Edits to a minibinder against serine O-acetyltransferase

The target is serine O-acetyltransferase from Alteromonadales, possibly a single domain of it: MKKESSVIRLYRLANYFYRKDYKGIARVLTRVLRLLFSAEIPASCYLGCGVELKHGGLGIVLHDNLQVGENTVIYQNVTIGGREQHGTPKIGKGVYIGAGACILGNVIVGDGARIGASSVVLKDVVEGTTVVGNPARQVEK

The starting binder has 81 residues in four helices: DEELPAALYELVEVLEEELKDDEDPEEAARKFQNVANKLGVEMVMEFFEEIVEAVDSEDPEDLEDLVEAAREAVRRLIEQA

A model of the two together, with the target as the first chain:
């Protein structure tokens, strides 16, 4: 049996029922998730295999239909959302998203990118690079 | 224990009520949370995991079929306990 955290297991149940068009059950499960874990993870999201929500997802807020690639790690208090009418972010595989970071708008975060804690990401992040700050900028080597 | 079967069937009742009446999601979630406090999160997840298994094998056609799948999930969980 795969050892995913309780918050991820509950999200996957909500997602399953959402995809089967049992939207009532999906909605209830998503509300239960919010009450139990203090996280907002819509059933419509696509969280890839091996995605980790650290600290039980505490304070994480994800946008509807968000796509997150396999093995991406998201720390507590991360917000990944829209920016008015600019669409939603797309998160690659193996990304590291530090605690309290905000990723907003029509942003592509490339595979293997690392987003520093408390950073505010408003532009695409090149794969394999590290960004920090508000607004987030690539770290110079 | 007799408290476990009662709490599991309470889950079915709350689920059925939500599905029939399109109840306010906050109220439905509160009812589920009350039952989860009695059962523990793991048992609630096992309940829904059993329903997933039933849906995968016998795709329910309407609400009554889904509620019956939920009742069967409870029966299986009680038998395993």
């Amino acid at each position: 049996m795969k050892k995913e955290s309780s918050v991820i297991r509950l999200y996957r149940l909500a997602n399953y029922f959402y995809r089967k068009d049992y939207k009532g059950i999906a909605r209830v499960l998503t509300r239960v998730l919010r009450l139990l874990f203090s996280a907002e993870i819509p059933a419509s999201c696509y969280l890839g295999c091996g995605v980790e929500l650290k600290h039980g997802g505490l304070g994480i807020v994800l946008h509807d239909n968000l796509q997150v690639g396999e093995n991406t790690v998201i720390y507590q208090n991360v917000t990944i959302g829209g920016r008015e009418q600019h669409g939603t972010p797309k998160i690659g595989k193996g990304v590291y998203i530090g605690a309290g970071a905000c990723i907003l708008g029509n942003v592509i975060v490339g595979d293997g990118a690392r987003i520093g804690a408390s950073s505010v990401v408003l532009k695409d992040v090149v794969e394999g690079t590290t960004v920090v700050g508000n607004p987030a900028r690539q770290v110079e080597k | 224990d007799e408290e476990l079967p009662a709490a599991l069937y309470e889950l079915v009742e709350v689920l059925e009520e939500e599905l029939k009446d399109d109840e306010d999601p906050e109220e439905a979630a509160r009812k589920f949370q009350n039952v989860a406090n009695k059962l523990g999160v793991e048992m609630v997840m096992e309940f829904f995991e059993e329903i997933v298994e039933a849906v995968d094998s016998e795709d329910p056609e309407d609400l009554e079929d889904l509620v019956e799948a939920a009742r069967e999930a409870v029966r299986r969980l009680i038998e395993q306990a």

The site is a mostly helical surface near the target's N-terminus. Its hydrophobic middle includes Leu13, Phe17, Ile25, Val28, Leu29, Val32 and Leu36, bordered by Arg9, Arg27, Arg31, Tyr16 and Tyr22. The binder meets it mainly through helices 2 and 3. All structures and outcomes here are computed from models of the interface, not measured. Each round edits the parent sequence, meaning the best binder so far, and is compared with it.

The run opens with Glu79Ala in helix 4, which ranks about level with the parent. Neither side chain makes steady contact with the target. The binder's Phe48 loses its contact with target Leu13, at no evident cost, and the edit is not kept.

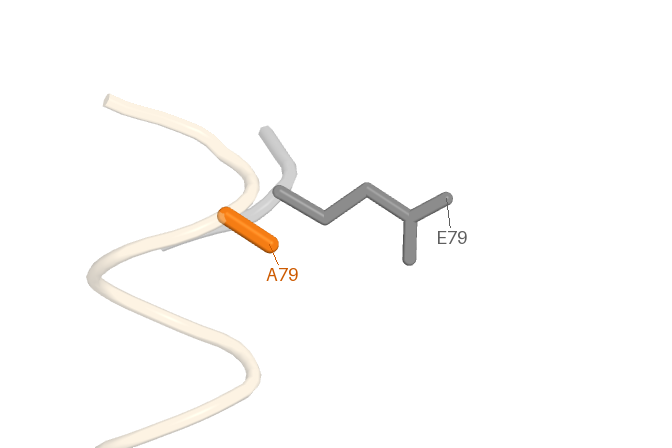
Glu79Ala, with no target residue near enough to draw; in the close-ups, old side chains are gray, new ones orange and target residues blue. In every panel, a dashed line is a polar contact in that particular model; only those that persist from model to model count as bonds in the text.

Glu26Lys, in helix 2, comes out far behind in the prediction. The glutamate only grazes target Arg31, and the variant has no reliable docked position. A lysine would put positive charge beside that arginine, so repulsion is a reasonable suspect.

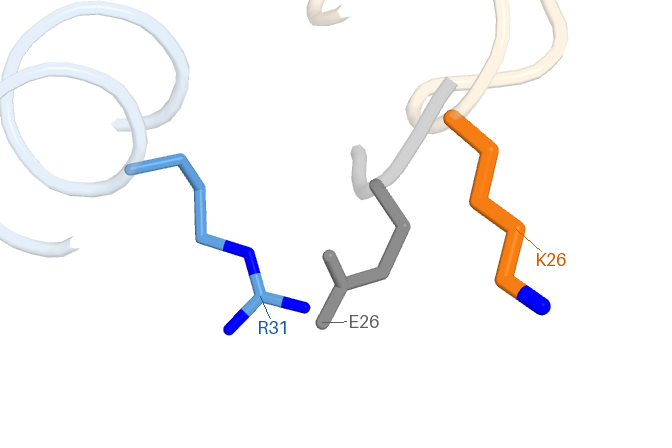
Glu26Lys near target Arg31, with the variant laid onto the earlier pose.

Glu26Ala ranks worse, though by less than the lysine, and again the model cannot place the binder with confidence. Alanine brings no repulsion, which suggests that the acid itself is useful near target Arg31 and that reversing the charge adds a further penalty. Glu26 stays.

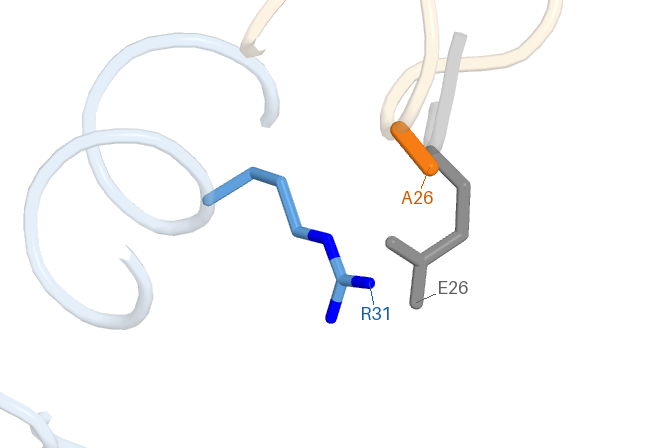
Glu26Ala beside target Arg31.

With Ala28Val, also in helix 2, predicted affinity is essentially unchanged. Neither residue holds a steady contact with the target, so the extra bulk appears to be tolerated but unused. The parent keeps its alanine.

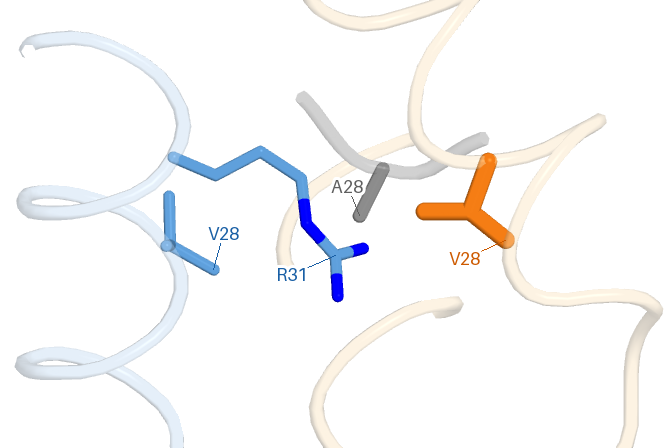
Ala28Val with target Val28 and Arg31.

Phe48Val, in helix 3, is predicted to diminish binding. The phenylalanine ring lies against target Leu13, Phe17, Ile25 and Leu29, bridging the hydrophobic middle of the site. Valine is probably too short to span those residues, and the variant finds no dependable pose.

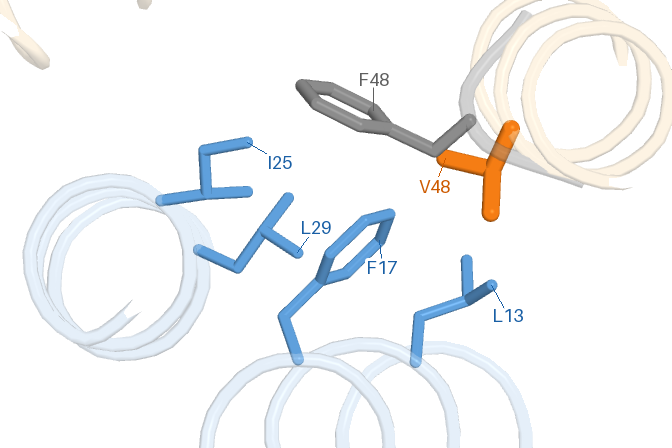
Phe48Val laid onto the earlier pose, with target Leu13, Phe17, Ile25 and Leu29.

Phe48Leu and Glu49Lys in helix 3, together with the loop edit Pro60Glu, make the binder far less likely to bind, by the model. The docking becomes uncertain. The central ring is gone, a positive charge replaces the glutamate that pairs with target Arg9, and the loop whose backbone hydrogen-bonds to target Tyr22 loses a stiffening proline. Any of these could hurt, and this round cannot separate them.

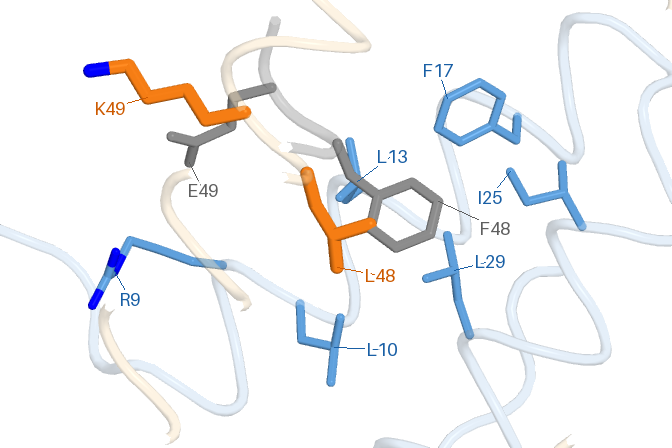
Phe48Leu and Glu49Lys with target Arg9, Leu10, Leu13, Phe17, Ile25 and Leu29.

Phe48Leu, Ile51Leu and Val55His, all in helix 3, together rank worse. Leu48 retains only target Leu29 among the ring's partners. Position 51 gives up target Phe17 and merely brushes Ile25, while His55, like the valine, hardly reaches the target. The binder shifts, and its Phe32 leaves target Val28 and picks up Leu35 and Leu36. Thinner packing at the centre is a plausible cause, though no single edit can be blamed. The starting sequence remains the parent.

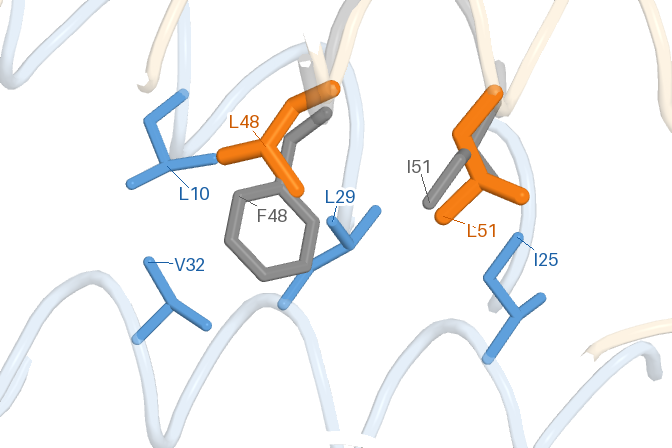
Phe48Leu and Ile51Leu with target Leu10, Ile25, Leu29 and Val32, the old binder laid onto the new pose.

For Glu42Leu, in helix 3, predicted affinity is much lower. The glutamate forms a salt bridge with target Arg9, which leucine cannot do, and no convincing pose survives. That charge pair may help fix this end of the helix.

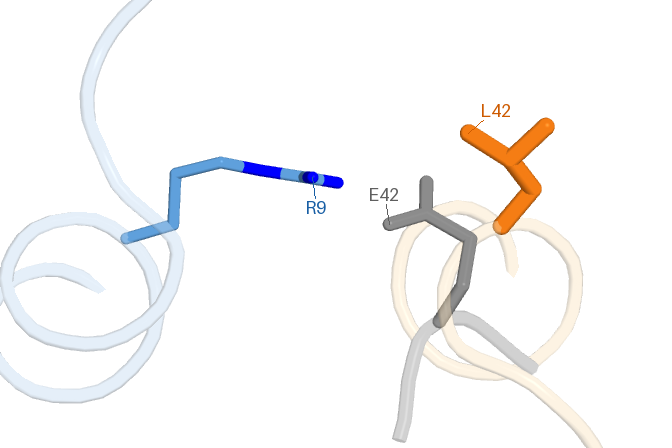
Glu42Leu laid onto the earlier pose beside target Arg9.

Two turns along, Glu49Leu comes out behind in the prediction. Glu49 also pairs with target Arg9, and it rests against Leu13. Leucine could in principle keep the nonpolar contact, yet the binder's placement becomes uncertain, so the charge seems to be the important part.

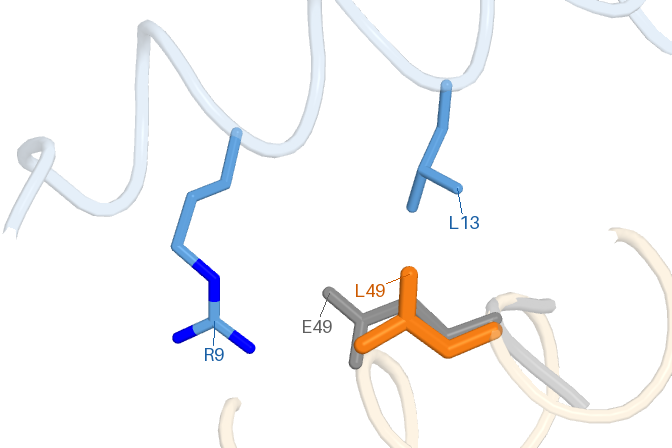
Glu49Leu laid onto the earlier pose, with target Arg9 and Leu13.

Glu18Ile, in helix 1, makes binding less likely, by the model. The glutamate bridges to target Arg27 while lying against Val28, and the isoleucine variant is not docked reliably. Here too, a purely hydrophobic side chain seems a poor substitute for one that offers both a carbon stem and a charged tip.

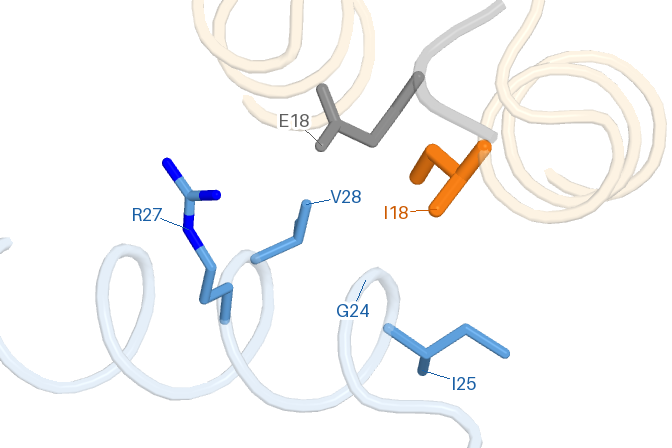
Glu18Ile with target Gly24, Ile25, Arg27 and Val28.

Glu49Pro ranks far worse and leaves no trustworthy pose. Like leucine, proline forfeits the salt bridge to target Arg9. It also lacks a backbone amide hydrogen and probably distorts helix 3 right beside the binder's Phe48, which would account for the larger loss. The parent is still unedited.

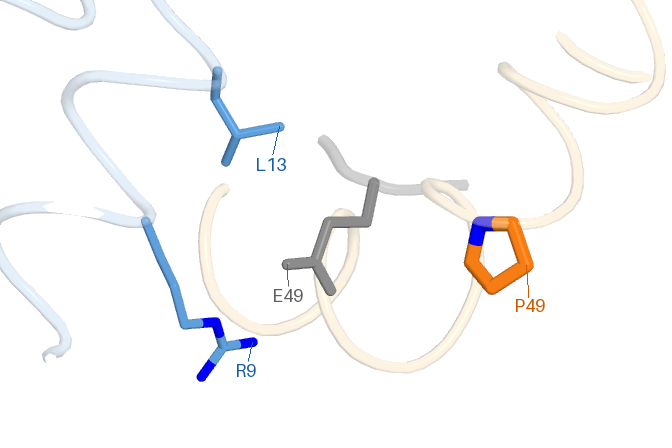
Glu49Pro laid onto the earlier pose, with target Arg9 and Leu13.

Met45Leu, in helix 3, is predicted to boost binding greatly. Methionine touches target Ser6, Arg9 and Leu13; leucine keeps the first two and exchanges Leu13 for Leu10. Helix 2 gains contacts as well, with the binder's Ala28, Ala29 and Ala36 meeting target Val28, Val32 and Leu36 respectively, although Phe48 lets go of target Ile25. The shorter, branched side chain may allow the two surfaces to settle more closely. This becomes the parent sequence.

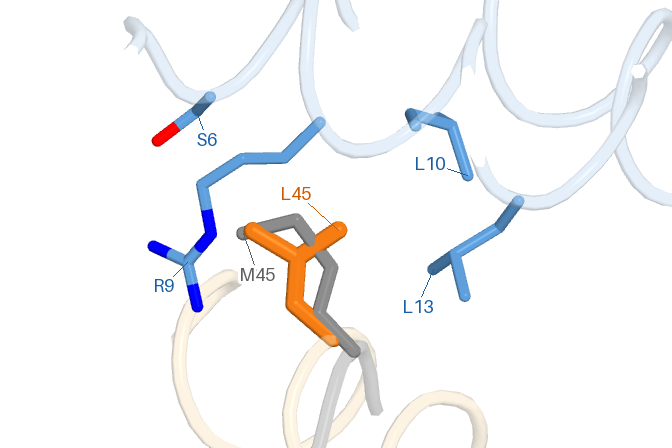
Met45Leu among target Ser6, Arg9, Leu10 and Leu13.

Asp56Leu, at the end of helix 3, falls far behind this parent in the prediction. Both residues lie against target Tyr16, but only aspartate hydrogen-bonds to it. The binder moves, and despite some new contacts it loses those of Ala28 and Ala29, along with a salt bridge that the parent makes from Glu26 to target Arg31. The hydrogen bond may therefore help hold the whole binder in register, and Asp56 stays.

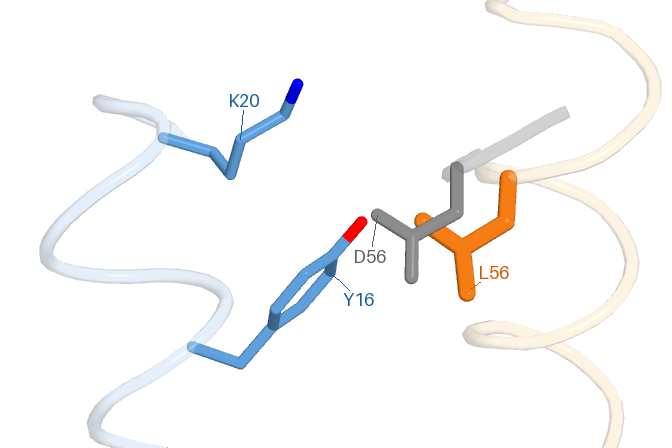
Asp56Leu with target Tyr16 and Lys20.

Leu19Arg, in helix 1, lowers predicted affinity. Leucine sits against target Ile25, whereas arginine finds no steady partner. A long, charged side chain is presumably ill suited to this nonpolar spot, and a new contact between the binder's Leu66 and target Phe17 does not make up for it. The edit is dropped.

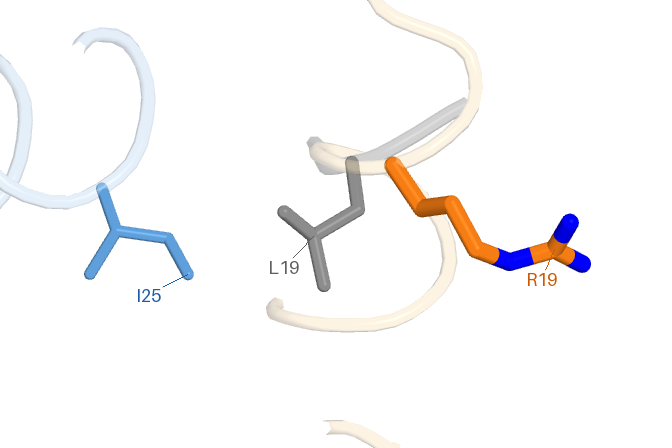
Leu19Arg beside target Ile25.

Pro25Val, at the start of helix 2, ranks better. Proline contacts target Arg27 and Arg31, while valine keeps Arg27 and reaches Val28 instead of Arg31. The gain may come from pairing a small hydrophobic side chain with a hydrophobic partner. The edit joins Met45Leu in the parent sequence.

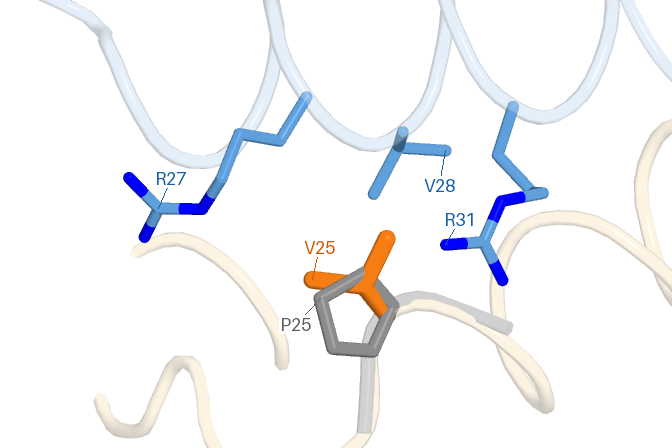
Pro25Val with target Arg27, Val28 and Arg31.

Leu4Lys in helix 1, Phe32Met in helix 2 and Leu63Pro in helix 4 together come out ahead in the prediction. Position 4 has no steady target contact before or after, Met32 covers target Val28 and Val32 as the phenylalanine did, and Pro63 just skims target Tyr22. The binder's Leu19 gains contact with that tyrosine, while Ile51 and Val55 lose target Phe17 and Tyr16 respectively. These contacts do not clearly explain the gain, and no one edit can take the credit. All three are carried forward.

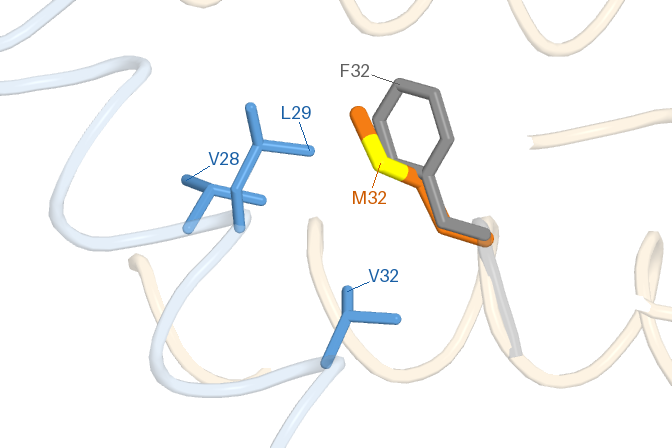
Phe32Met with target Val28, Leu29 and Val32.

Glu16Val, in helix 1, makes no real difference to predicted binding. Neither residue engages the target steadily, and the only gain is some packing between the binder's Glu26 and target Arg31. The parent stays as it is.

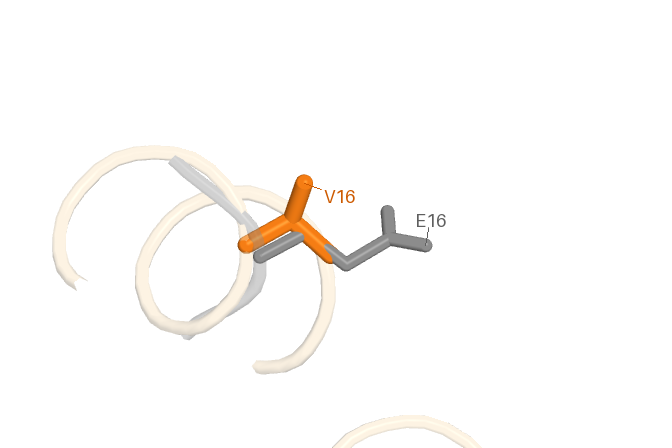
Glu16Val, with no target residue close enough to be drawn.

The best design carries Leu4Lys, Pro25Val, Phe32Met, Met45Leu and Leu63Pro. It ranks far better than the start, and its interface is predicted with confidence: DEEKPAALYELVEVLEEELKDDEDVEEAARKMQNVANKLGVEMVLEFFEEIVEAVDSEDPEDPEDLVEAAREAVRRLIEQA

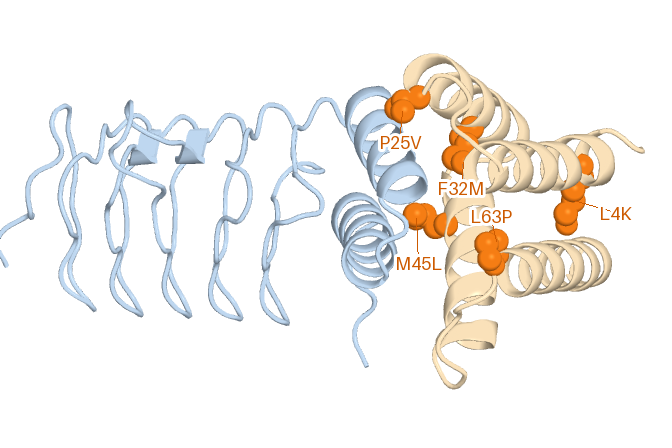
The final complex, with the target pale blue, the binder pale orange and side chains that differ from the start as orange spheres.

For this target, the predictions favor well-fitted hydrophobic side chains across the middle of the site. Binder position 48 does best with its large aromatic ring over target Leu13, Phe17 and Leu29. Position 45 prefers leucine to methionine against target Ser6, Arg9 and Leu10. Valine at 25 suits target Val28, leucine at 19 suits target Ile25 and Tyr22, and position 32 accepts methionine or phenylalanine over target Val28 and Val32.

Around the rim, the predictions favor acids. The binder's Glu42 and Glu49 pair with target Arg9, Glu26 pairs with target Arg31, and Asp56 hydrogen-bonds to target Tyr16. In the final model, Glu42 also reaches target Lys3, and binder Asp59 pairs with target Lys20. Glu18 is preferred to isoleucine, although its bridge to target Arg27 is absent from that model. The changes to avoid are replacing these rim acids with nonpolar residues, putting positive charge at 19 or 26, shrinking Phe48, and placing a proline in the middle of helix 3.